The target is the tRNA threonylcarbamoyladenosine biosynthesis protein TsaE from an unclassified Spirochaetota bacterium.

Target sequence: MISEDMNKQSMIVHTPEQTIEIGKEFGSKLRGGEVVLLIGVLGCGKTTFAKGVGEALGIKEDILSPSFSIMNVYEGEKLELYHFDFYRLDDETEIDDLLSEYIYLPDSVTLIEWGEKVKNLIDKYIEISFVINDGERLIEIDTRCWSETLY

Starting nanobody, numbered sequentially along its chain: EVQLQASGGGFVQPGGSLRLSCAASGSTLSTYAVGWFRQAPGKEREFVSAILRSPDAASYYADSVKGRFTISRDNSKNTVYLQMNSLRAEDTATYYCAPYDIVRNRPEYDYWGQGTQVTVSS

The predicted pose of the binder on its target:
């Protein structure tokens, strides 16, 4: 079935708490296997969103940016969370090698900060953009490159 | 599973306004994200707007309706509203409300109800 509906929506957020709540709502609907690209400049809300996702998954640990470790792994109630941050890494072959074992796994979700760097490497993902425009913060969710395995 | 019912459609001239209502029976709507969707004749269903669960109730809109439509929630009436202003002929459709899946931009369950018809006269 082909849909012409808009697979892109945006929200204005005014506080970090709203970013967390959007992340929590998003995380509450994850089923496993999703790859989510978090795109935006430093300080724009990517890790704040990830904290919301972690809360929805039942993760007890603080979700921290893995910019130095490249990846952190967290155990949720039903799903594991693989949290990548490719800020420090530009080599596509190295990124592909690191990423390939941790995407599309049915018992996990993969969140990728600086996810624009993987768009040439994978073709199935949910894209979340964090935009700062004249003091306003927008979160844009784009599902045009995502398709579900039906149950 | 919660059952939601859309109402408040009608005939309106271009530039006019309508307010749609989305009500739940037997369930507290404030604990659900709620989405509005529409389907014009011969077209696929498309996303219009959504409002997240209380208390922070963040909201968002399809580009085609942004600035003209406003979604809101009144928990005391267990109802979500869609205020539609500056209506255009292309807004003519059957409008549906449902619990919203933000990940997939579609209803949480495969329940659409009957919807409510909005017709903007040309």
């Amino acid at each position: 079935m082909i849909s012409e509906d808009m697979n892109k929506q945006s929200m204005i957020v005014h506080t970090p708490e709203q970013t967390i709540e959007i992340g929590k709502e998003f995380g509450s609907k994850l089923r496993g296997g999703e790859v989510v690209l978090l795109i935006g400049v430093l300080g724009c809300g990517k890790t704040t969103f990830a904290k919301g996702v972690g809360e929805a998954l039942g993760i007890k640990e603080d979700i921290l940016s893995p910019s130095f470790s490249i990846m952190n792994v967290y155990e949720g109630e039903k799903l594991e969370l693989y949290h990548f941050d490719f800020y420090r890494l530009d080599d596509e072959t190295e990124i592909d090698d690191l990423l390939s074992e941790y995407i599309y796994l049915p018992d996990s979700v993969t969140l990728i900060e600086w996810g624009e760097k993987v768009k040439n490497l994978i073709d199935k993902y949910i894209e979340i953009s964090f935009v700062i425009n004249d003091g306003e913060r927008l979160i844009e969710i784009d599902t045009r490159c995502w398709s579900e395995t039906l149950y | 599973e919660v059952q939601l019912q859309a109402s408040g459609g009608g005939f309106v001239q271009p530039g006019g306004s309508l307010r749609l209502s989305c009500a739940a029976s037997g369930s507290t709507l404030s604990t659900y994200a709620v989405g509005w969707f529409r389907q014009a004749p011969g077209k696929e269903r498309e996303f219009v707007s959504a409002i997240l669960r209380s208390p922070d109730a963040a909201s968002y809109y399809a580009d085609s309706v942004k600035g003209r439509f406003t979604i809101s929630r009144d928990n005391s009436k267990n109802t979500v509203y869609l205020q539609m202003n500056s209506l255009r002929a292309e807004d003519t459709a059957t409008y549906y409300c449902a619990p919203y899946d933000i990940v997939r931009n579609r209803p949480e369950y495969d329940y659409w109800g009957q919807g409510t018809q909005v017709t903007v006269s040309s």

All structures and all gains or losses in binding described here come from computation, not from measurement.

## Candidate 1: V103D

V103, in the binder's CDR3, rests against target F26 and K29. What happens when aspartate takes its place?

Result: The change is strongly disfavored by the calculation, which finds no reliable binding arrangement. Although a lysine is nearby, burying a charge against the ring of F26 probably costs too much. V103 stays.

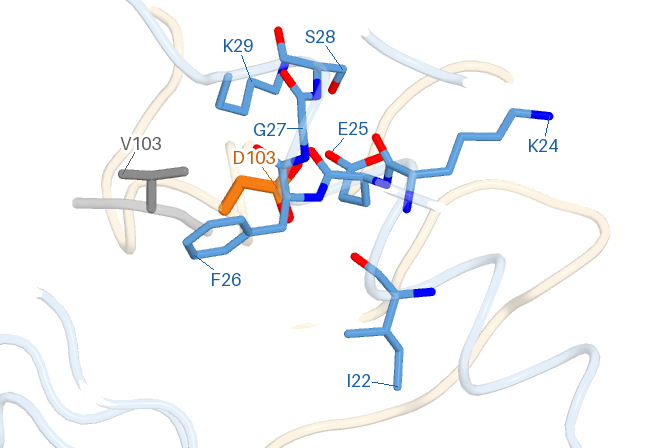
V103D is overlaid on the earlier design's pose, with the old side chain gray, the new one orange, and target residues including F26 and K29 blue. In every panel, a dashed line is a polar contact in that particular model; the description keeps to bonds found in a majority of the models.

## Candidate 2: D101G

The binder's D101, also in CDR3, forms a salt bridge with target R31 and touches K29. How does glycine fare here?

Result: It scores far below the starting design, and the binder can no longer be placed with confidence. Glycine removes the charge and adds backbone flexibility, and either could unsettle the loop. D101 is kept.

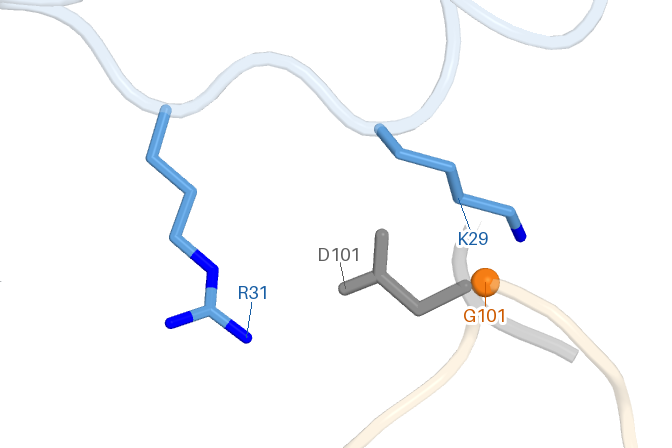
D101G is overlaid on the earlier design's pose beside target K29 and R31.

## Candidate 3: R104K

In CDR3, R104 forms salt bridges with target E34 and E148 and a hydrogen bond to the K29 backbone. It also lies against E148 and the like-charged R31. What does lysine do in its place?

Result: The change is predicted to destabilize the complex and is dropped. K104 remains near the positive R31 but makes none of the favorable contacts, so keeping the charge is evidently not enough to reproduce them.

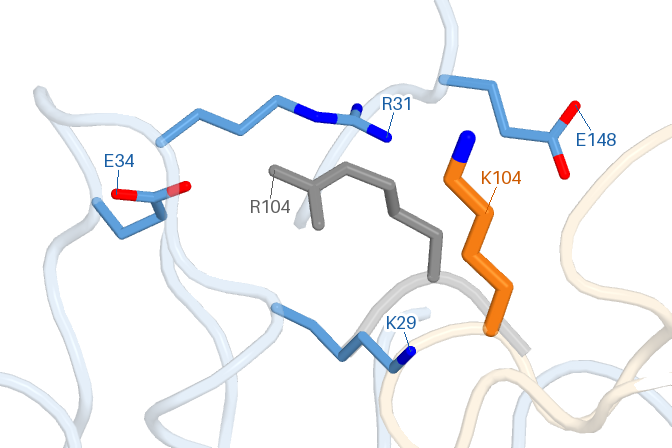
R104K is shown with target K29, R31, E34 and E148.

## Candidate 4: A57S

A57, in the binder's CDR2, has no consistent contact with the target. Does adding a hydroxyl through A57S matter?

Result: The change is predicted to be beneficial and gives a new best design so far. S57 has no consistent target contact either, so the contacts do not explain the gain.

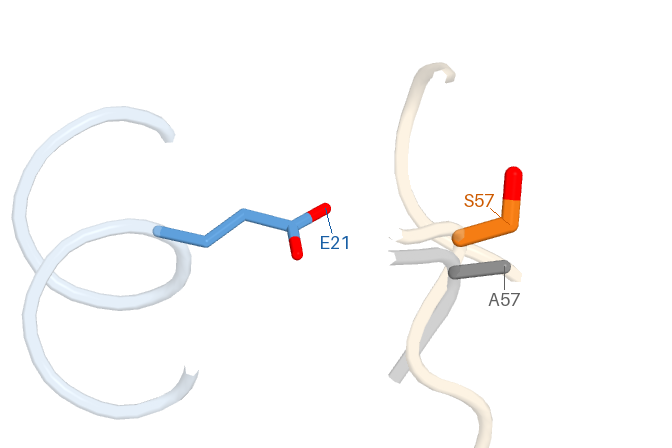
A57S is shown with target E21.

## Candidate 5: A58I

The neighboring CDR2 residue, A58, touches target I22 in the starting model but has no stable contact in the best design so far. What follows from enlarging it to isoleucine?

Result: The calculation favors A58I, and it is carried forward. I58 reaches target Q18 and I22, while binder R53 loses its hydrogen bond to target S28. The larger side chain probably helps by covering nonpolar surface on this target helix.

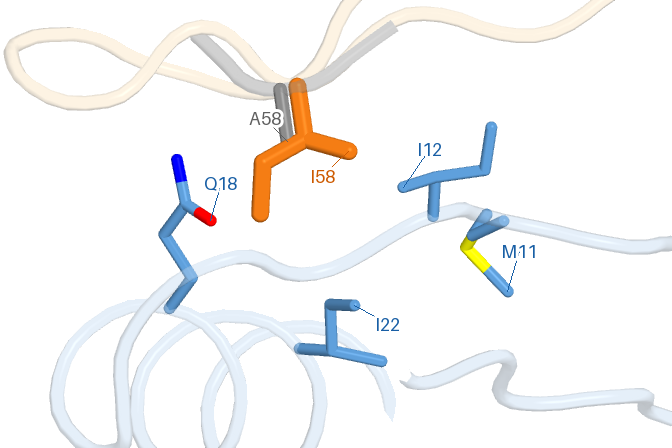
A58I is shown with target M11, I12, Q18 and I22.

## Candidate 6: R104L

Binder R104 still pairs with target E34 and E148 and bonds to the K29 backbone. How does nonpolar leucine compare?

Result: It scores far below the best design so far and is discarded. L104 loses the arginine's contacts and only grazes target M6. Binder R106 gains a hydrogen bond to target N7, while binder E108 stops packing against target K29. A sizable hydrophobic group may be poorly suited to these charged surroundings.

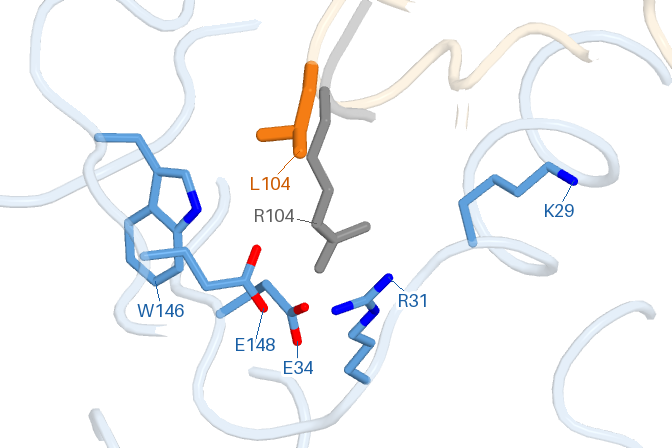
R104L is shown with target K29, R31, E34, W146 and E148.

## Candidate 7: R104T

What if the same arginine, with its salt bridges and backbone hydrogen bond, becomes a small, polar threonine?

Result: The change is predicted to be neutral, and R104 is retained. T104 also merely brushes target M6. Elsewhere, binder E44 bonds to the target S3 backbone and binder R106 engages M6 and N7, while binder L52 and Y60 lose packing with I22 and Q9, respectively. The new contacts may compensate, but lost salt bridges alone cannot explain the lysine and leucine outcomes.

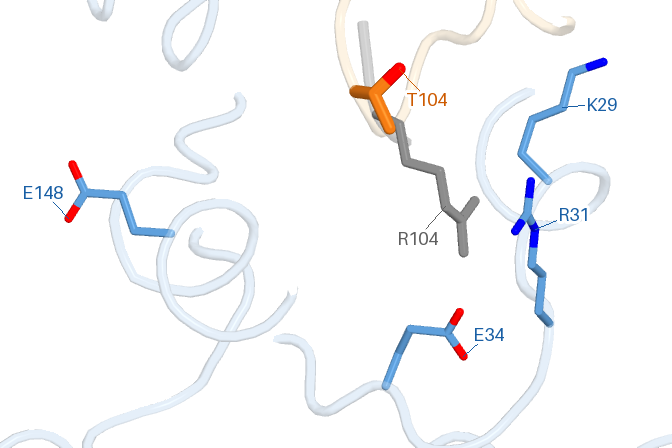
R104T is shown with target K29, R31, E34 and E148.

## Candidate 8: D101V

D101 is the CDR3 partner of target R31 and lies against K29. What is the effect of valine, similar in size but branched and uncharged?

Result: D101V is predicted to be strongly deleterious, with no dependable model of the complex, so aspartate stays. Glycine and valine both remove the carboxylate, which suggests that its pairing with R31 is what matters.

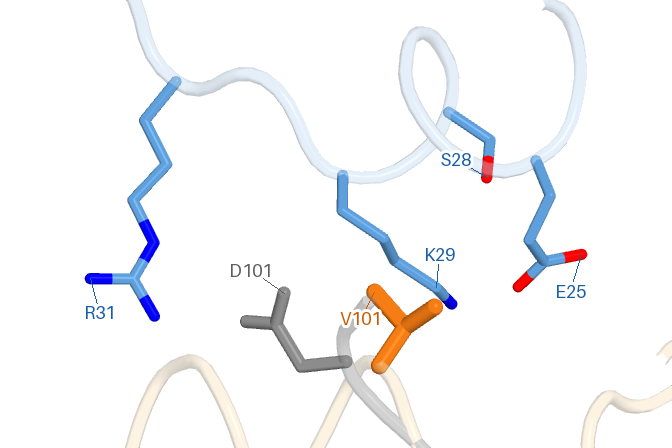
D101V is overlaid on the earlier design's pose near target E25, S28, K29 and R31.

## Candidate 9: I58L

I58 in CDR2 sits against target Q18 and I22. Does moving its branch point, through I58L, make a difference?

Result: The candidate scores about level with the best design so far, which keeps I58. L58 touches I22 but not Q18, and binder R53 regains its hydrogen bond to target S28. Either aliphatic shape seems able to cover I22.

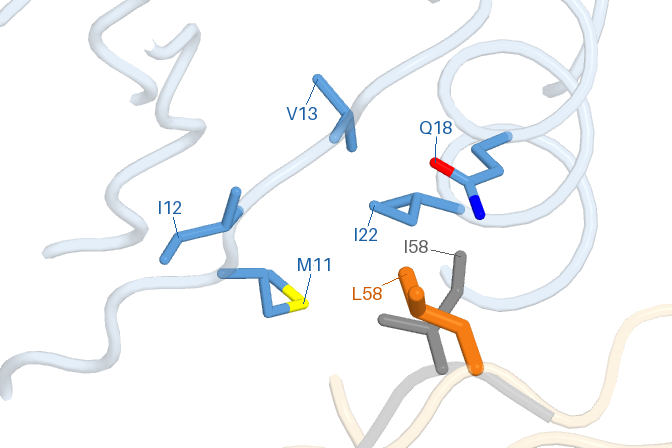
I58L is shown with target M11, V13, Q18 and I22.

## Candidate 10: N105L

N105 in CDR3 hydrogen-bonds to the backbone of target M6 and touches Q9. What happens when leucine replaces it?

Result: The change is predicted to stabilize the complex and is adopted. L105 nestles among target N7, K8, Q9, I141 and T143. Binder F47 and V103 gain packing with target Q9 and L30, respectively, and binder R53 bonds to S28 again. Binder L52 leaves target I22, and binder Y60 and Y100 lose hydrogen bonds to Q9. Broader packing against the target's strands probably outweighs these losses.

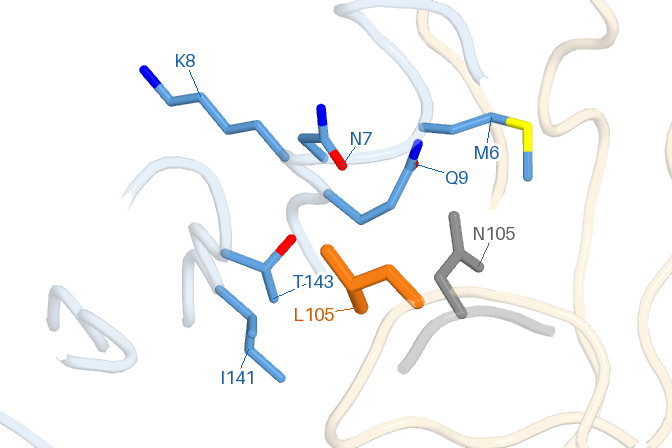
N105L is shown with target M6, N7, K8, Q9, I141 and T143.

## Candidate 11: R53H

R53 in CDR2 makes a salt bridge with target E25 and a hydrogen bond to S28, close to the positive K29. How does histidine perform?

Result: The calculation has no clear preference, so R53 remains. H53 hydrogen-bonds to E25, and new contacts link binder R45, L105 and R106 to target M1, M6 and N7, respectively. These, along with less repulsion from K29, may offset the missing salt bridge.

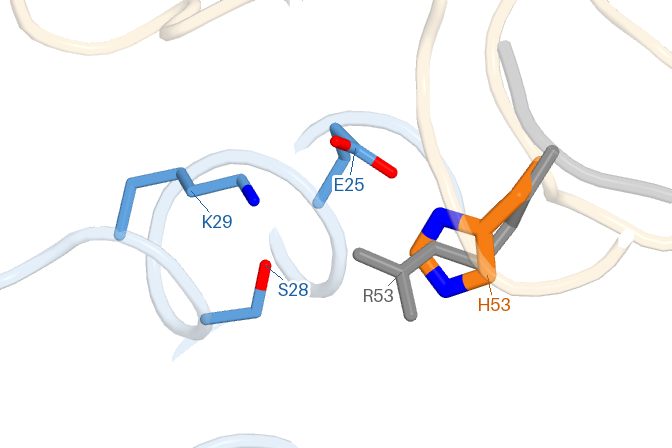
R53H is shown with target E25, S28 and K29.

## Candidate 12: Y100H

Y100 in CDR3 now makes only glancing contact with target Q9, E25 and K29. What does the smaller ring of histidine do here?

Result: Y100H is predicted to be neutral and is not taken up. H100 and binder Y60 each gain a hydrogen bond to target Q9. Such bonds may bring little net benefit because they replace bonds to water.

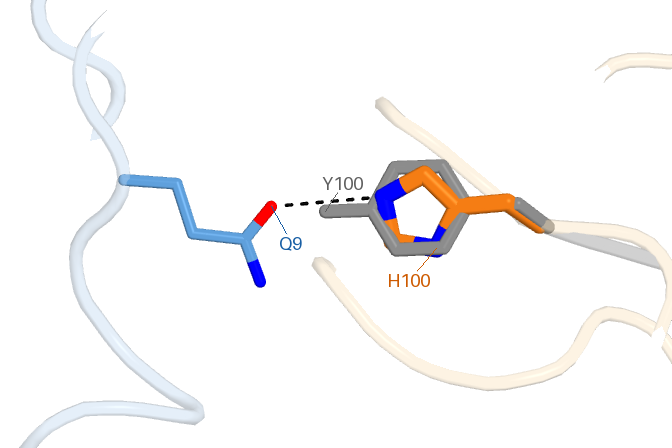
Y100H is shown with target Q9.

## Candidate 13: A33S

A33, in the binder's CDR1, lies just within reach of target E25. How does serine compare?

Result: The two score about the same, and alanine stays. S33 hydrogen-bonds to E25, and binder R53 is no longer close to target K29. The cost of stripping water from the polar groups may cancel the benefit.

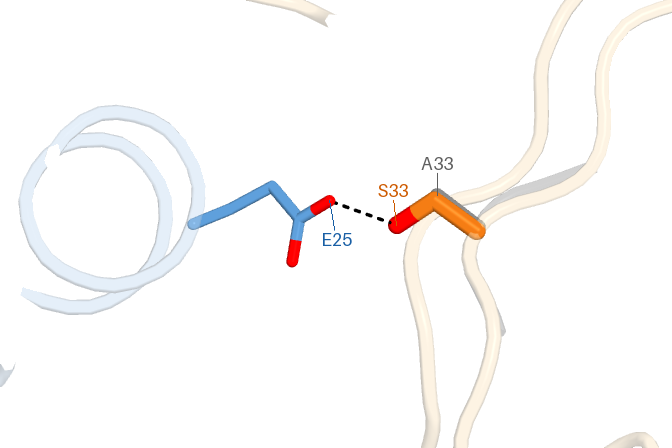
A33S is shown with target E25.

## Candidate 14: R106H

R106 in CDR3 only skims target I2 and M6. What follows from changing it to histidine?

Result: The calculation strongly disfavors the change, so R106 is kept. H106 still brushes M6, but the binder shifts on the target. Binder R53 moves from target S28 and K29, and binder R104 loses its bond to the K29 backbone. Position 106 may help set the binding geometry, since its own contacts do not explain so large an effect.

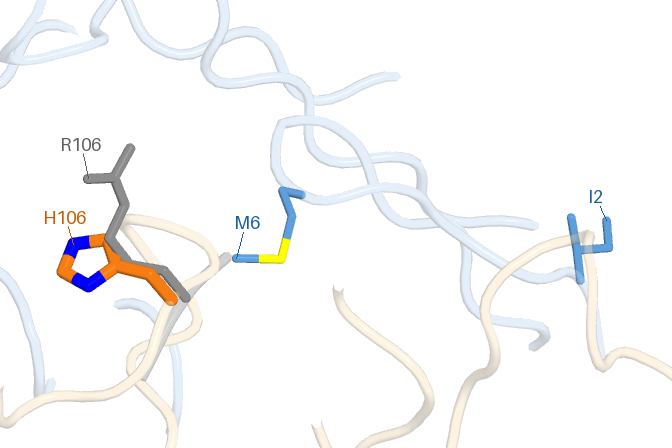
R106H is shown with target I2 and M6.

## Candidate 15: Y109N

Y109 in CDR3 has no persistent contact with the target. What happens when it shrinks to asparagine?

Result: The candidate scores above the best design so far and replaces it. N109 only grazes target R31, but binder L52 returns to target I22, and both binder Y100 and the L105 backbone gain hydrogen bonds to target Q9. The benefit is probably indirect, perhaps through how CDR3 settles.

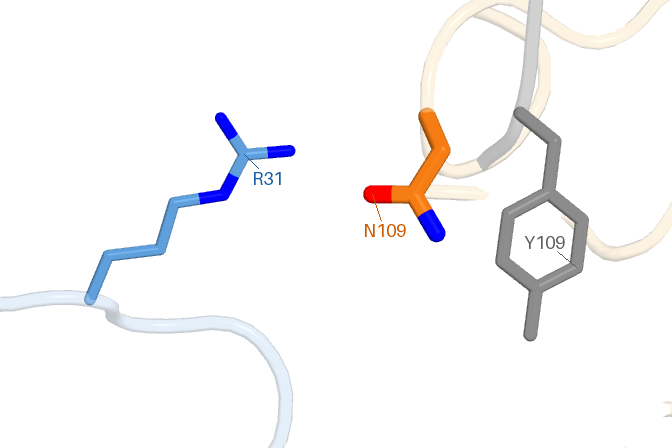
Y109N is shown with target R31.

## Candidate 16: L105E

Binder L105 lies among target N7, K8, Q9, I141 and T143, with its backbone bonded to Q9. How does glutamate fare in this spot?

Result: It is predicted to destabilize the complex greatly, and leucine stays. E105 touches M6 and bonds to Q9 but gives up N7, K8, I141 and T143. Binder F37, F47 and V103 also lose contacts, although Y60 and D101 gain some. The patch around target I141 appears to suit a nonpolar side chain better than an amide or an acid.

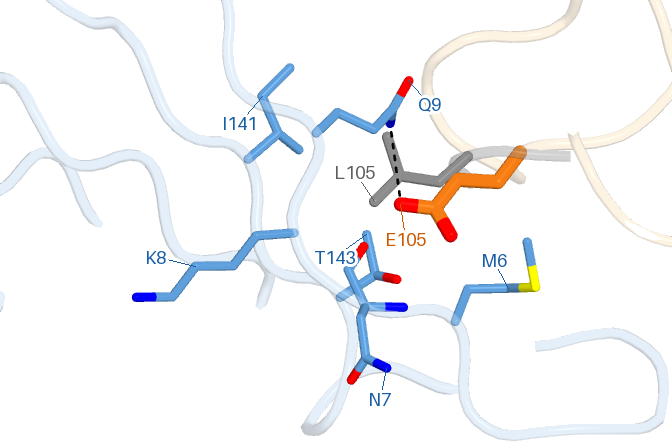
L105E is shown with target M6, N7, K8, Q9, I141 and T143.

## Candidate 17: I102T

I102 in CDR3 fits against target M11, E25, F26 and I141, where helix meets strands. What is the effect of threonine, also branched but smaller and polar?

Result: I102T is predicted to be highly deleterious and is set aside. T102 keeps only the E25 contact, and binder R53 and Y100 lose their hydrogen bonds to target S28 and Q9. Threonine is probably too short and too polar for this hydrophobic site.

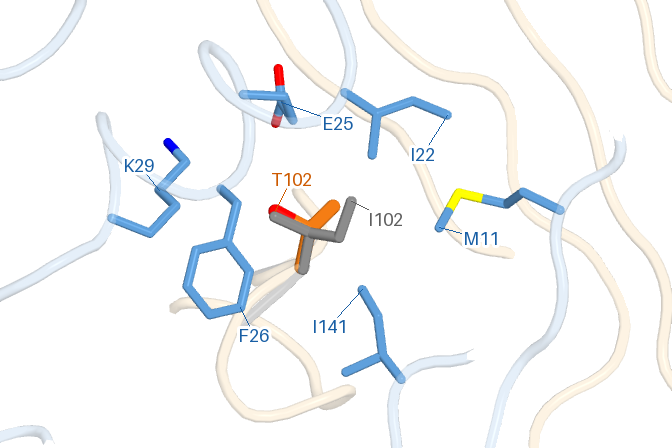
I102T is shown with target M11, I22, E25, F26, K29 and I141.

## Candidate 18: V103P

Binder V103 now contacts target F26, K29 and L30. What happens with proline, another small nonpolar residue?

Result: It scores far below the best design so far, so valine remains. P103 keeps F26 and K29 but misses L30. Binder I102 loses target I141, and the L105 backbone loses its bond to target Q9. Proline's constrained backbone probably distorts this stretch of CDR3.

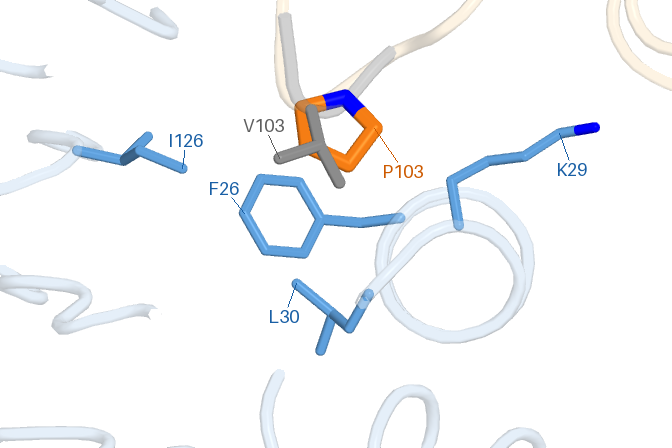
V103P is shown with target F26, K29, L30 and I126.

## The best design overall

The best design combines A57S, A58I, N105L and Y109N. It scores far above the starting nanobody, and its interface is predicted with confidence.

Final sequence: EVQLQASGGGFVQPGGSLRLSCAASGSTLSTYAVGWFRQAPGKEREFVSAILRSPDSISYYADSVKGRFTISRDNSKNTVYLQMNSLRAEDTATYYCAPYDIVRLRPENDYWGQGTQVTVSS

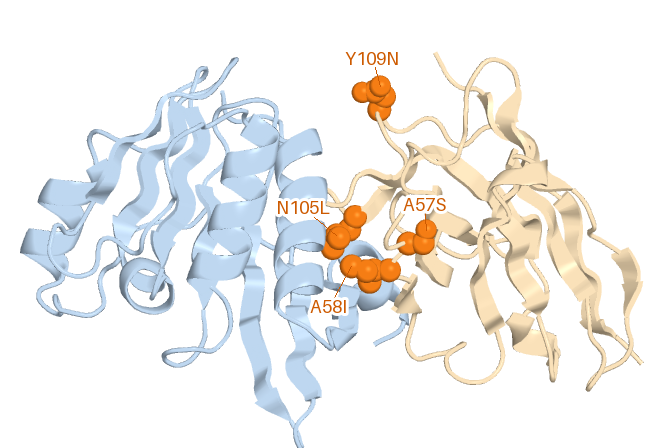
The whole final complex is shown with the target pale blue, the binder pale orange, and the side chains that differ from the start as orange spheres.

## What this target wants from a binder

The predictions favor a hydrophobic core in CDR3: I102 against target M11, F26 and I141, V103 against F26, K29 and L30, and L105 against the patch around Q9 and I141. Beside this core, they favor aspartate at binder position 101 to pair with target R31. In CDR2, isoleucine or leucine at 58 suits the target helix at I22. Serine at 57, arginine at 106 and asparagine at 109 are also preferred despite little direct contact.

Around the edge, extra hydrogen bonds from binder positions 33 and 100 bring no predicted gain, and position 53 accepts arginine or histidine. Position 104 accepts arginine or threonine, while lysine and especially leucine are disfavored. The predictions also argue strongly against removing the acid at 101, putting a smaller polar residue at 102, placing an acid at 103 or 105, and introducing proline at 103 or histidine at 106.